An exposed β-strand edge poses a twofold chemical problem for a binder. Its backbone offers hydrogen bonds only to a partner held in the right register, while the side chains around it mix greasy surfaces that favor burial with charges that favor water. The target here, a CarD-like/TRCF RNAP-interacting domain-containing protein from Bacteria candidate phyla, presented such a site to a 66-residue minibinder. Every structure, and the effect of every sequence change, came from computational prediction rather than measurement.

Target sequence: MALKVGSKVFYPTHGAGWIKDKKYIEFNGEEKEYFEFDLINSPLAISTPVENMAMLGIRPVLKSAEIKSKVKILKKTPTKDPKNKDFNELLSIFENLNKNANMDSGIKIIQYCNFVKKKRIEDGRLIPVTIEKELDKAILDIVGELAVSAGIKLTTAATQLMEASGIKDITVVD

Starting binder: QNQSPKFILIKMDAKTEEELKENAKILFREMRRLGYSPKDYRVHYVYNPETGTYKVIIQIPASALQ

Co-folded model of the target and the binder:
């Protein structure tokens, strides 16, 4: 189904939001049709050529019930071993999962980050900043998608996500 | 191969030059948080005389996001 003004979307990298408007924009002497986006987790406004939507992986948000259903796996399986050979391979795994930008990939990032954090704590080692950033980003993307999908505040969505997934201590600001 | 450049525009509006300065700081912080390097994009500062407002605009080739 074609996306239009008013559509609730997930914009890879930038998170969930809405198509606010459609405008012609002249840039470098060429006029093209753009969608204008508002994002729930960012103060930034993004303009994207209509013709690039599919290539960039911009998609409709999942329905809120579907989001809640998918994240239930985190109650049963909060960690998964990414089975990486070294840290660089783990970074490549995250890069590929982030390119896919779907809910299941986000859940895998959470599971892998939880596994790494658990192992570092057991070993008495510091948790890499990269792991904390990937985990926080993956969680925030799901909270944002739930909030946009259900038409609720970020804080309400965070509470619902914690309840459905068993994730603890999600901090968001309305 | 030659293809028409296509750009993603990321922007913040401002009503004054001081707000524009602050918005540029926020924008660059967000670009770093999202993993963009300054080499990946160009920055434009624009004044719109019809509205009396300013913009800071990040221009990114759409191909750089694939």
């Amino acid at each position: 189904m074609a996306l239009k003004v008013g559509s609730k979307v997930f914009y890879p990298t930038h998170g969930a939001g809405w198509i606010k408007d459609k405008k012609y924009i002249e840039f470098n002497g060429e006029e093209k049709e753009y969608f204008e986006f508002d994002l729930i987790n960012s103060p930034l406004a993004i303009s994207t050529p209509v013709e690039n939507m599919a290539m960039l992986g911009i998609r409709p948000v999942l329905k809120s019930a579907e989001i809640k259903s998918k994240v239930k796996i985190l109650k049963k399986t909060p960690t998964k071993d990414p089975k990486n050979k070294d840290f660089n391979e783990l970074l490549s795994i995250f890069e590929n999962l982030n390119k896919n930008a779907n809910m299941d990939s986000g859940i895998k990032i959470i599971q892998y980050c939880n596994f790494v954090k658990k192992k570092r704590i057991e070993d008495g080692r510091l948790i890499p900043v990269t792991i904390e950033k990937e985990l926080d980003k993956a969680i925030l993307d799901i909270v944002g998608e739930l909030a946009v999908s259900a038409g609720i505040k970020l804080t309400t969505a965070a509470t619902q996500l914690m309840e459905a997934s068993g994730i603890k201590d999600i901090t968001v600001v309305d | 191969q030659n293809q028409s450049p296509k750009f993603i525009l990321i922007k913040m509006d401002a009503k004054t030059e001081e707000e524009l300065k602050e918005n540029a700081k926020i924008l660059f912080r967000e670009m770093r948080r999202l993993g963009y390097s300054p080499k990946d994009y160009r920055v434009h500062y624009v004044y719109n005389p019809e509205t009396g407002t300013y913009k800071v605009i990040i221009q990114i080739p759409a191909s750089a996001l694939q």

In the starting model, the binder's first strand paired with the target's strand at A45 and S47. The binder's first helix lay against the target's T13, P43 and L44, and its tail reached the target's M55 and L56. Each trial was compared with the current lead, initially this starting design, and swaps were carried forward only when they produced a new lead.

Trial 1, I10V, ranked far lower. In the binder's first strand, I10 had rested against the target's L44 and I46, and with valine no reliable binding arrangement was predicted. Valine keeps the branched shape that suits a strand but is one carbon shorter, which suggested that reach into this hydrophobic patch mattered.

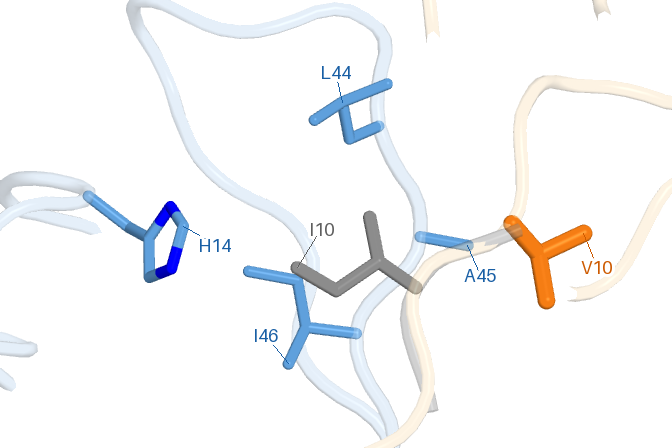
I10V near the target's H14, L44, A45 and I46, with the old side chain gray, the new one orange and target residues blue. In every panel, a dashed line is a polar contact in that particular model; a bond that most other predictions lack is treated as absent in the text.

In trial 2, I8Y/E30N ranked lower. The binder's strand residue I8 had touched the target's L56, while its helix residue E30 had lain against the target's P43 and L44. The variant's placement was uncertain. A bulky ring might have crowded the strand, or the shorter asparagine might have lost packing, but the two effects could not be separated.

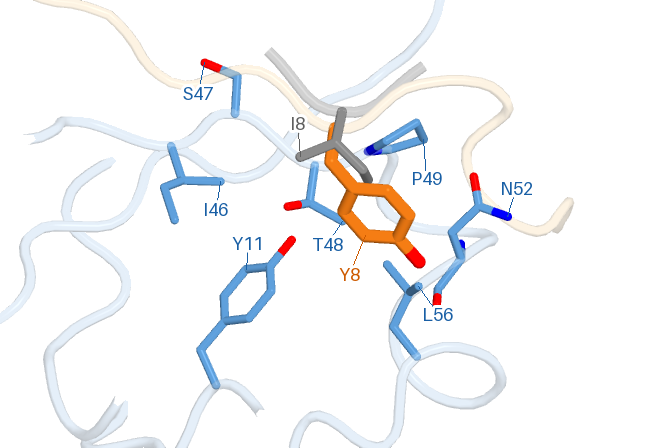
I8Y laid onto the earlier design's pose, near the target's I46, T48 and L56.

Trial 3 combined E30N/L65E and ranked far lower, again without a dependable docking position. Besides shortening the binder's E30, it put a carboxylate in the tail where L65 had met the target's L56. A charge is generally costly to bury against leucine, although either swap could have been responsible.

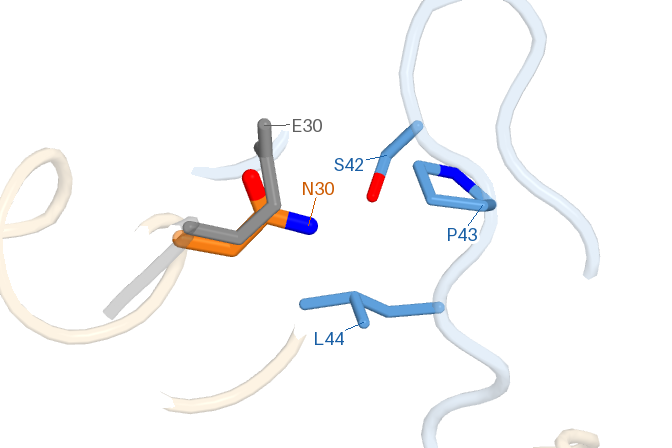
E30N laid onto the earlier design's pose, beside the target's S42, P43 and L44.

With L9Q, trial 4 ranked about level with the current lead. The binder's L9 had contacted the target's I25, F27 and S47 and shared a backbone hydrogen bond with S47. Glutamine instead bonded to the backbone of the target's E26, with the binder docked differently. The tie therefore said little about whether the original site tolerated a polar group.

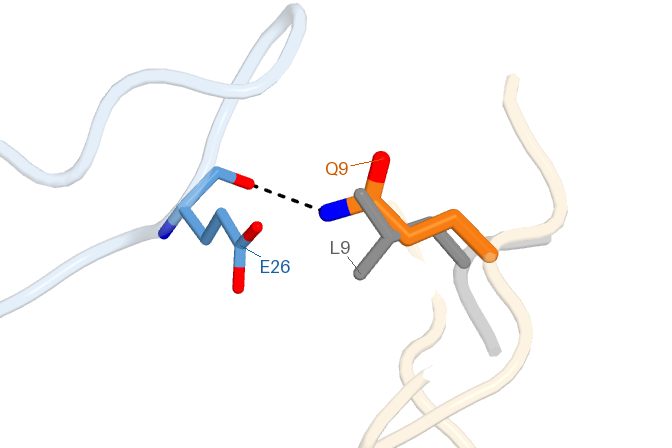
L9Q and the target's E26, with the old binder laid onto the new pose.

Trial 5, L9F, ranked far higher and became the current lead. Phenylalanine kept the backbone bond and packing with the target's S47, but now leaned on the target's Y34 in place of I25 and F27. A broad aromatic ring plausibly fitted this tyrosine-bearing surface better than leucine had. The gain came even though the binder's I8 lost touch with the target's L56.

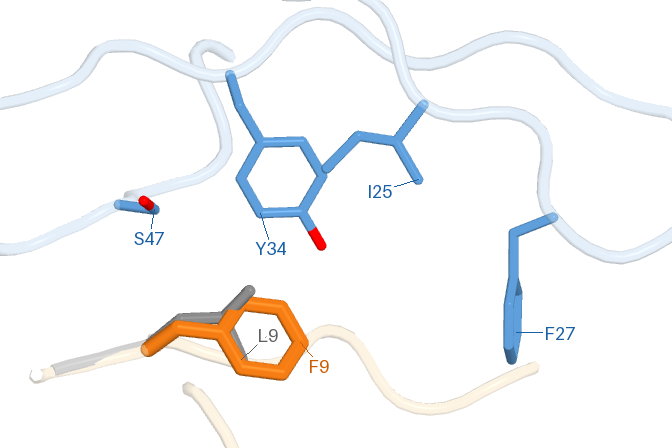
L9F among the target's I25, F27, Y34 and S47.

L34E, in trial 6, ranked far lower. From the binder's first helix, L34 had rested on the target's T13. Glutamate found no lasting partner, and the binder shifted to another pose. A carboxylate was probably a poor substitute for leucine's nonpolar surface against threonine.

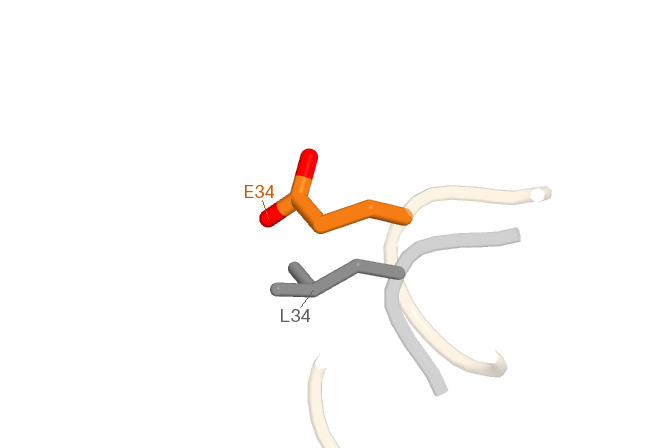
L34E, with the old binder laid onto the new pose and no target residue close enough to draw.

Trial 7 introduced L27F, which ranked far lower too. The binder's L27, on the same helix, had touched the target's L44, and the variant could not be placed with confidence. Both side chains are hydrophobic, so shape was the likelier problem: a rigid ring may not have fitted where leucine did.

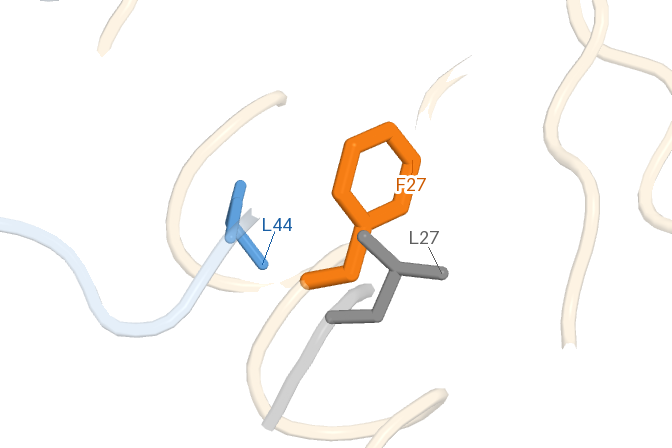
L27F laid onto the earlier design's pose, beside the target's L44.

In trial 8, A62V ranked higher and joined L9F in the current lead. In the binder's tail, alanine had only grazed the target's N52, M55 and L56, whereas valine settled against N52 and M55. Its two extra methyl groups apparently filled spare room along this target helix.

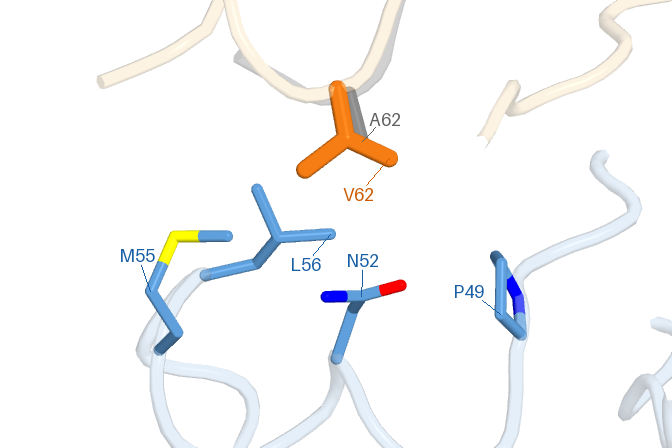
A62V beside the target's P49, N52, M55 and L56.

The pair M12E/Y36M ranked far lower in trial 9. The binder's strand residue M12 had lain on the target's P43 and L44, and its loop residue Y36 had covered the target's T13 and H14, hydrogen-bonding to the histidine. The binder docked differently, and neither replacement held a consistent contact. The charge near a greasy patch and the loss of tyrosine's ring and hydroxyl were both plausible causes.

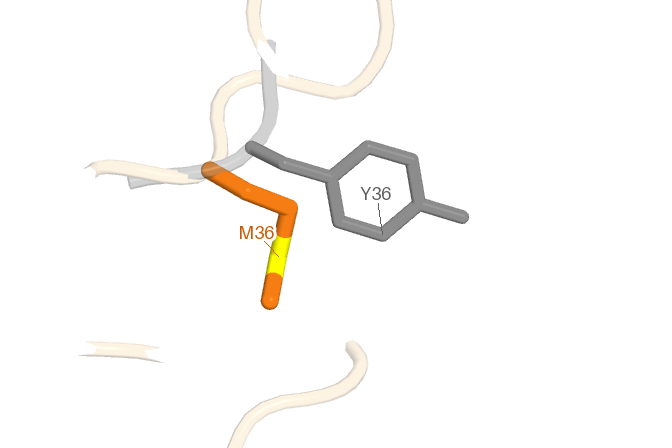
Y36M, with the old binder laid onto the new pose and no target residue close enough to draw.

Trial 10, V62I/L65H, ranked lower. Isoleucine kept valine's contacts and also reached the target's P49, while histidine gave up the target's L56 for a hydrogen bond to its H14. Meanwhile the binder's Y36 lost both its bond and its packing with H14, and the binder's I8 left the target's T48. The new contacts seemingly did not repay those lost, though neither swap could be blamed individually.

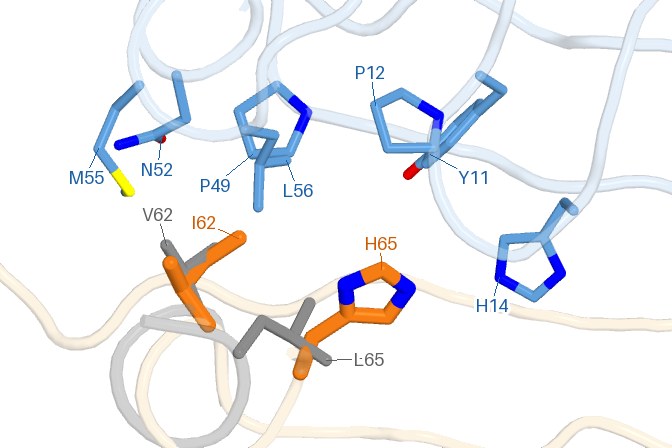
V62I/L65H near the target's H14, P49, N52, M55 and L56.

For F7L, in trial 11, the design ranked far lower. The binder's F7, in the first strand, had a hydrogen bond to the target's Y34 through its backbone. Leucine preserved it and added packing against the target's F27, so the contacts did not explain the drop.

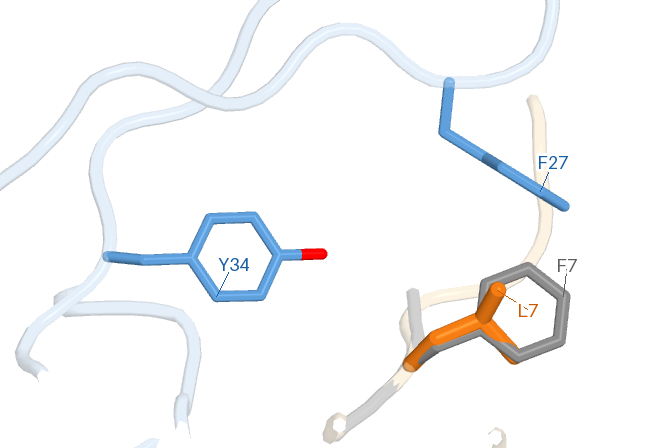
F7L beside the target's F27 and Y34.

Trial 12 tested F7M/Q66D, and it ranked lower. Methionine likewise kept the bond to the target's Y34 and touched its F27, as did the binder's Q59. At the binder's end, Q66 had rested on the target's M55, but the shorter aspartate only skimmed the target's M55 and K99. Either the missing ring or the looser tail could have accounted for the result.

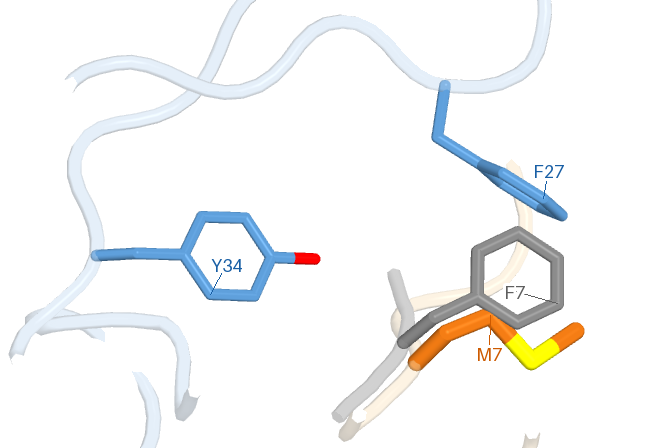
F7M beside the target's F27 and Y34.

L34K ranked lower in trial 13. Lysine maintained leucine's contact with the target's T13 and extended to its H14, as a long hydrocarbon stem can. Its positive tip may have been unwelcome near the target's K137. Since glutamate had also lost ground here, the position appeared to prefer an uncharged, hydrophobic side chain.

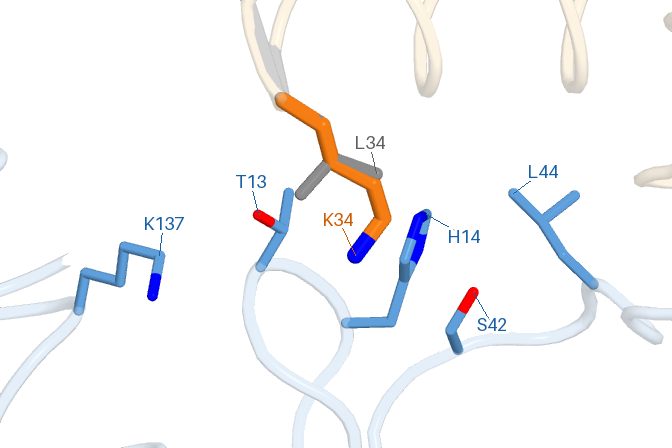
L34K near the target's T13, H14 and K137.

In trial 14, L65V ranked lower. Valine still touched the target's L56, but the binder's Q66 came away from the target's M55, and its Y36 lost the bond and packing with the target's H14. The shorter side chain may have reseated the tail and disturbed neighboring contacts.

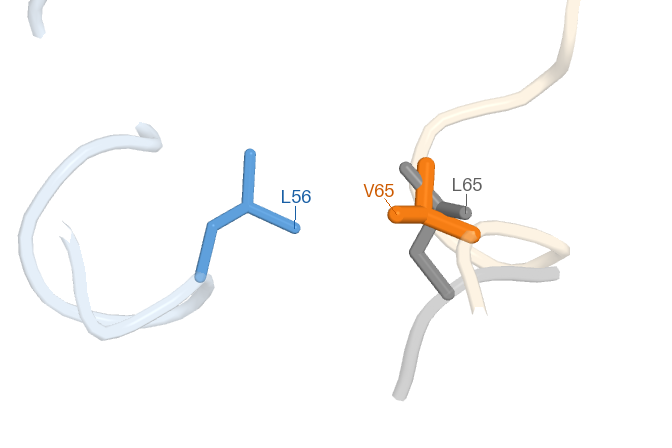
L65V beside the target's L56.

Trial 15, M12I, left the ranking essentially unchanged and was not kept. Isoleucine lay against the target's P43 and L44 just as methionine had, suggesting that this spot accepted more than one hydrophobic shape.

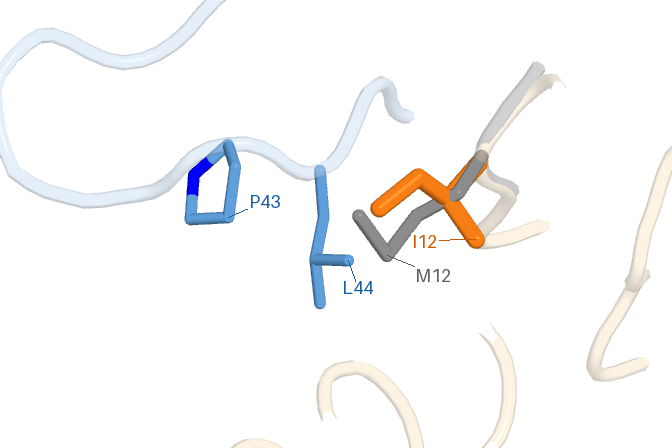
M12I against the target's P43 and L44.

With I8L/I10N, trial 16 ranked far lower. In the current lead, the binder's I8 had contacted the target's T48, and its I10 the target's L44 and I46. Both positions lost stable contact as the binder moved to a different pose. A polar amide on that greasy patch was a reasonable suspect, given the I10V result, but leucine's share was unknown.

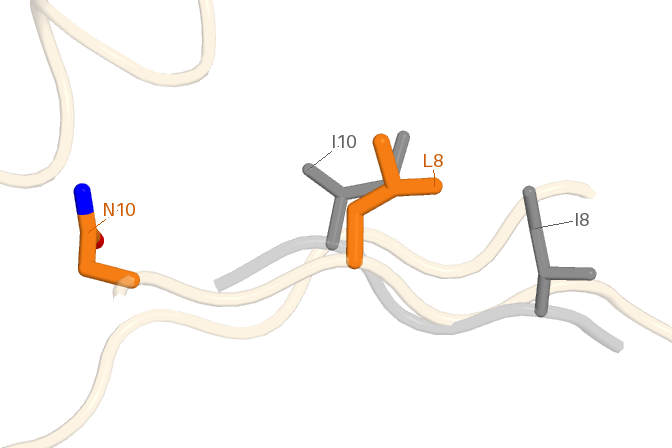
I8L/I10N, with the old binder laid onto the new pose and no target residue close enough to draw.

Trial 17, K6D/I58A, ranked higher, and both swaps entered the current lead. In the loop before the binder's first strand, K6 had formed a salt bridge with the target's E51. Aspartate instead bridged to the target's K32 and hydrogen-bonded to its N52, packing against both, although it remained near the like charge of E51. Position 58, in the binder's third strand, had no regular target contact before or after.

Elsewhere, the binder's I8 gained the target's I46, its I10 reached the target's H14, and its E30 bonded to the target's S42. New polar partners or a subtle repacking of the binder could have helped, and neither swap was tested alone.

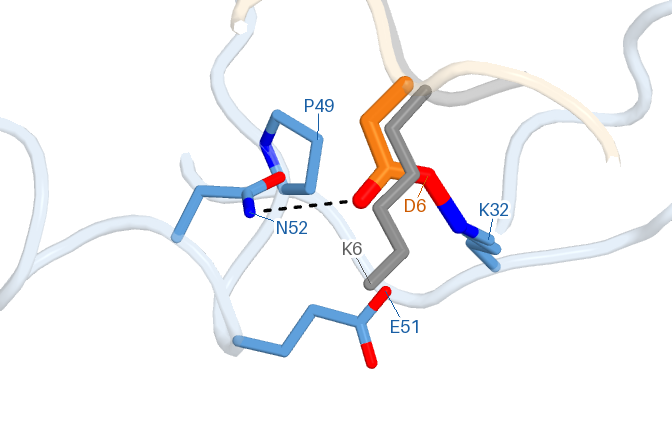
K6D among the target's K32, P49, E51 and N52.

I8V ranked about the same in trial 18 and was not adopted. Valine retained the target's T48 but no longer reached its I46. That extra contact seemed dispensable, in contrast to the cost of the same shortening at binder position 10.

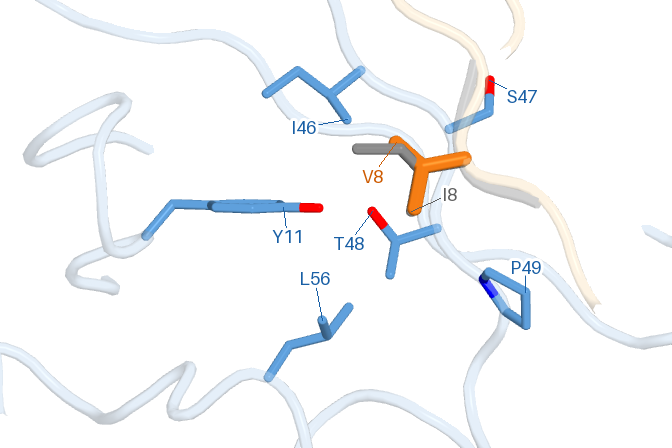
I8V near the target's I46, S47 and T48.

The best design overall carried K6D/L9F/I58A/A62V. It ranked far higher than the start, and its interface was predicted with confidence.

Final binder: QNQSPDFIFIKMDAKTEEELKENAKILFREMRRLGYSPKDYRVHYVYNPETGTYKVIAQIPVSALQ

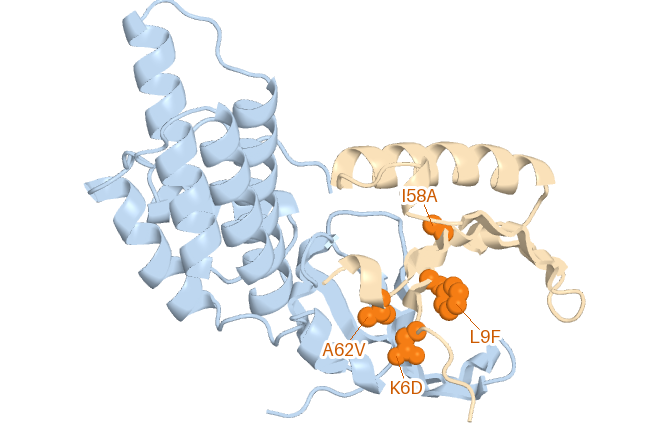
The final complex, with the target pale blue, the binder pale orange and side chains that differ from the start shown as orange spheres.

For this target, the predictions favored a binder strand paired with the target's A45 and S47 and lined with well-fitted nonpolar side chains. The binder's F9 supplied an aromatic face for the target's F27 and Y34, and its I10 covered the target's L44 and I46. Phenylalanine was preferred at binder position 7, for unclear reasons, while position 8 accepted isoleucine or valine and position 12 methionine or isoleucine.

Around that strand, the models favored binder leucines at 27, 34 and 65, facing the target's L44, T13 and L56 respectively, and valine at 62 against the target's N52 and M55. The best design also kept the binder's Y36 on the target's H14, its E30 by the target's S42, its Q66 on the target's M55 and its K11 bridged to the target's E36, although none was varied alone. Aspartate at binder position 6, between the target's K32 and N52, was supported only together with I58A.

The predictions argued against shortening binder position 10 or 65, placing a ring at 27, putting either charge at 34, or trading the ring at 7 for leucine. They favored keeping charged groups with polar partners and matching each hydrophobic side chain to the space available.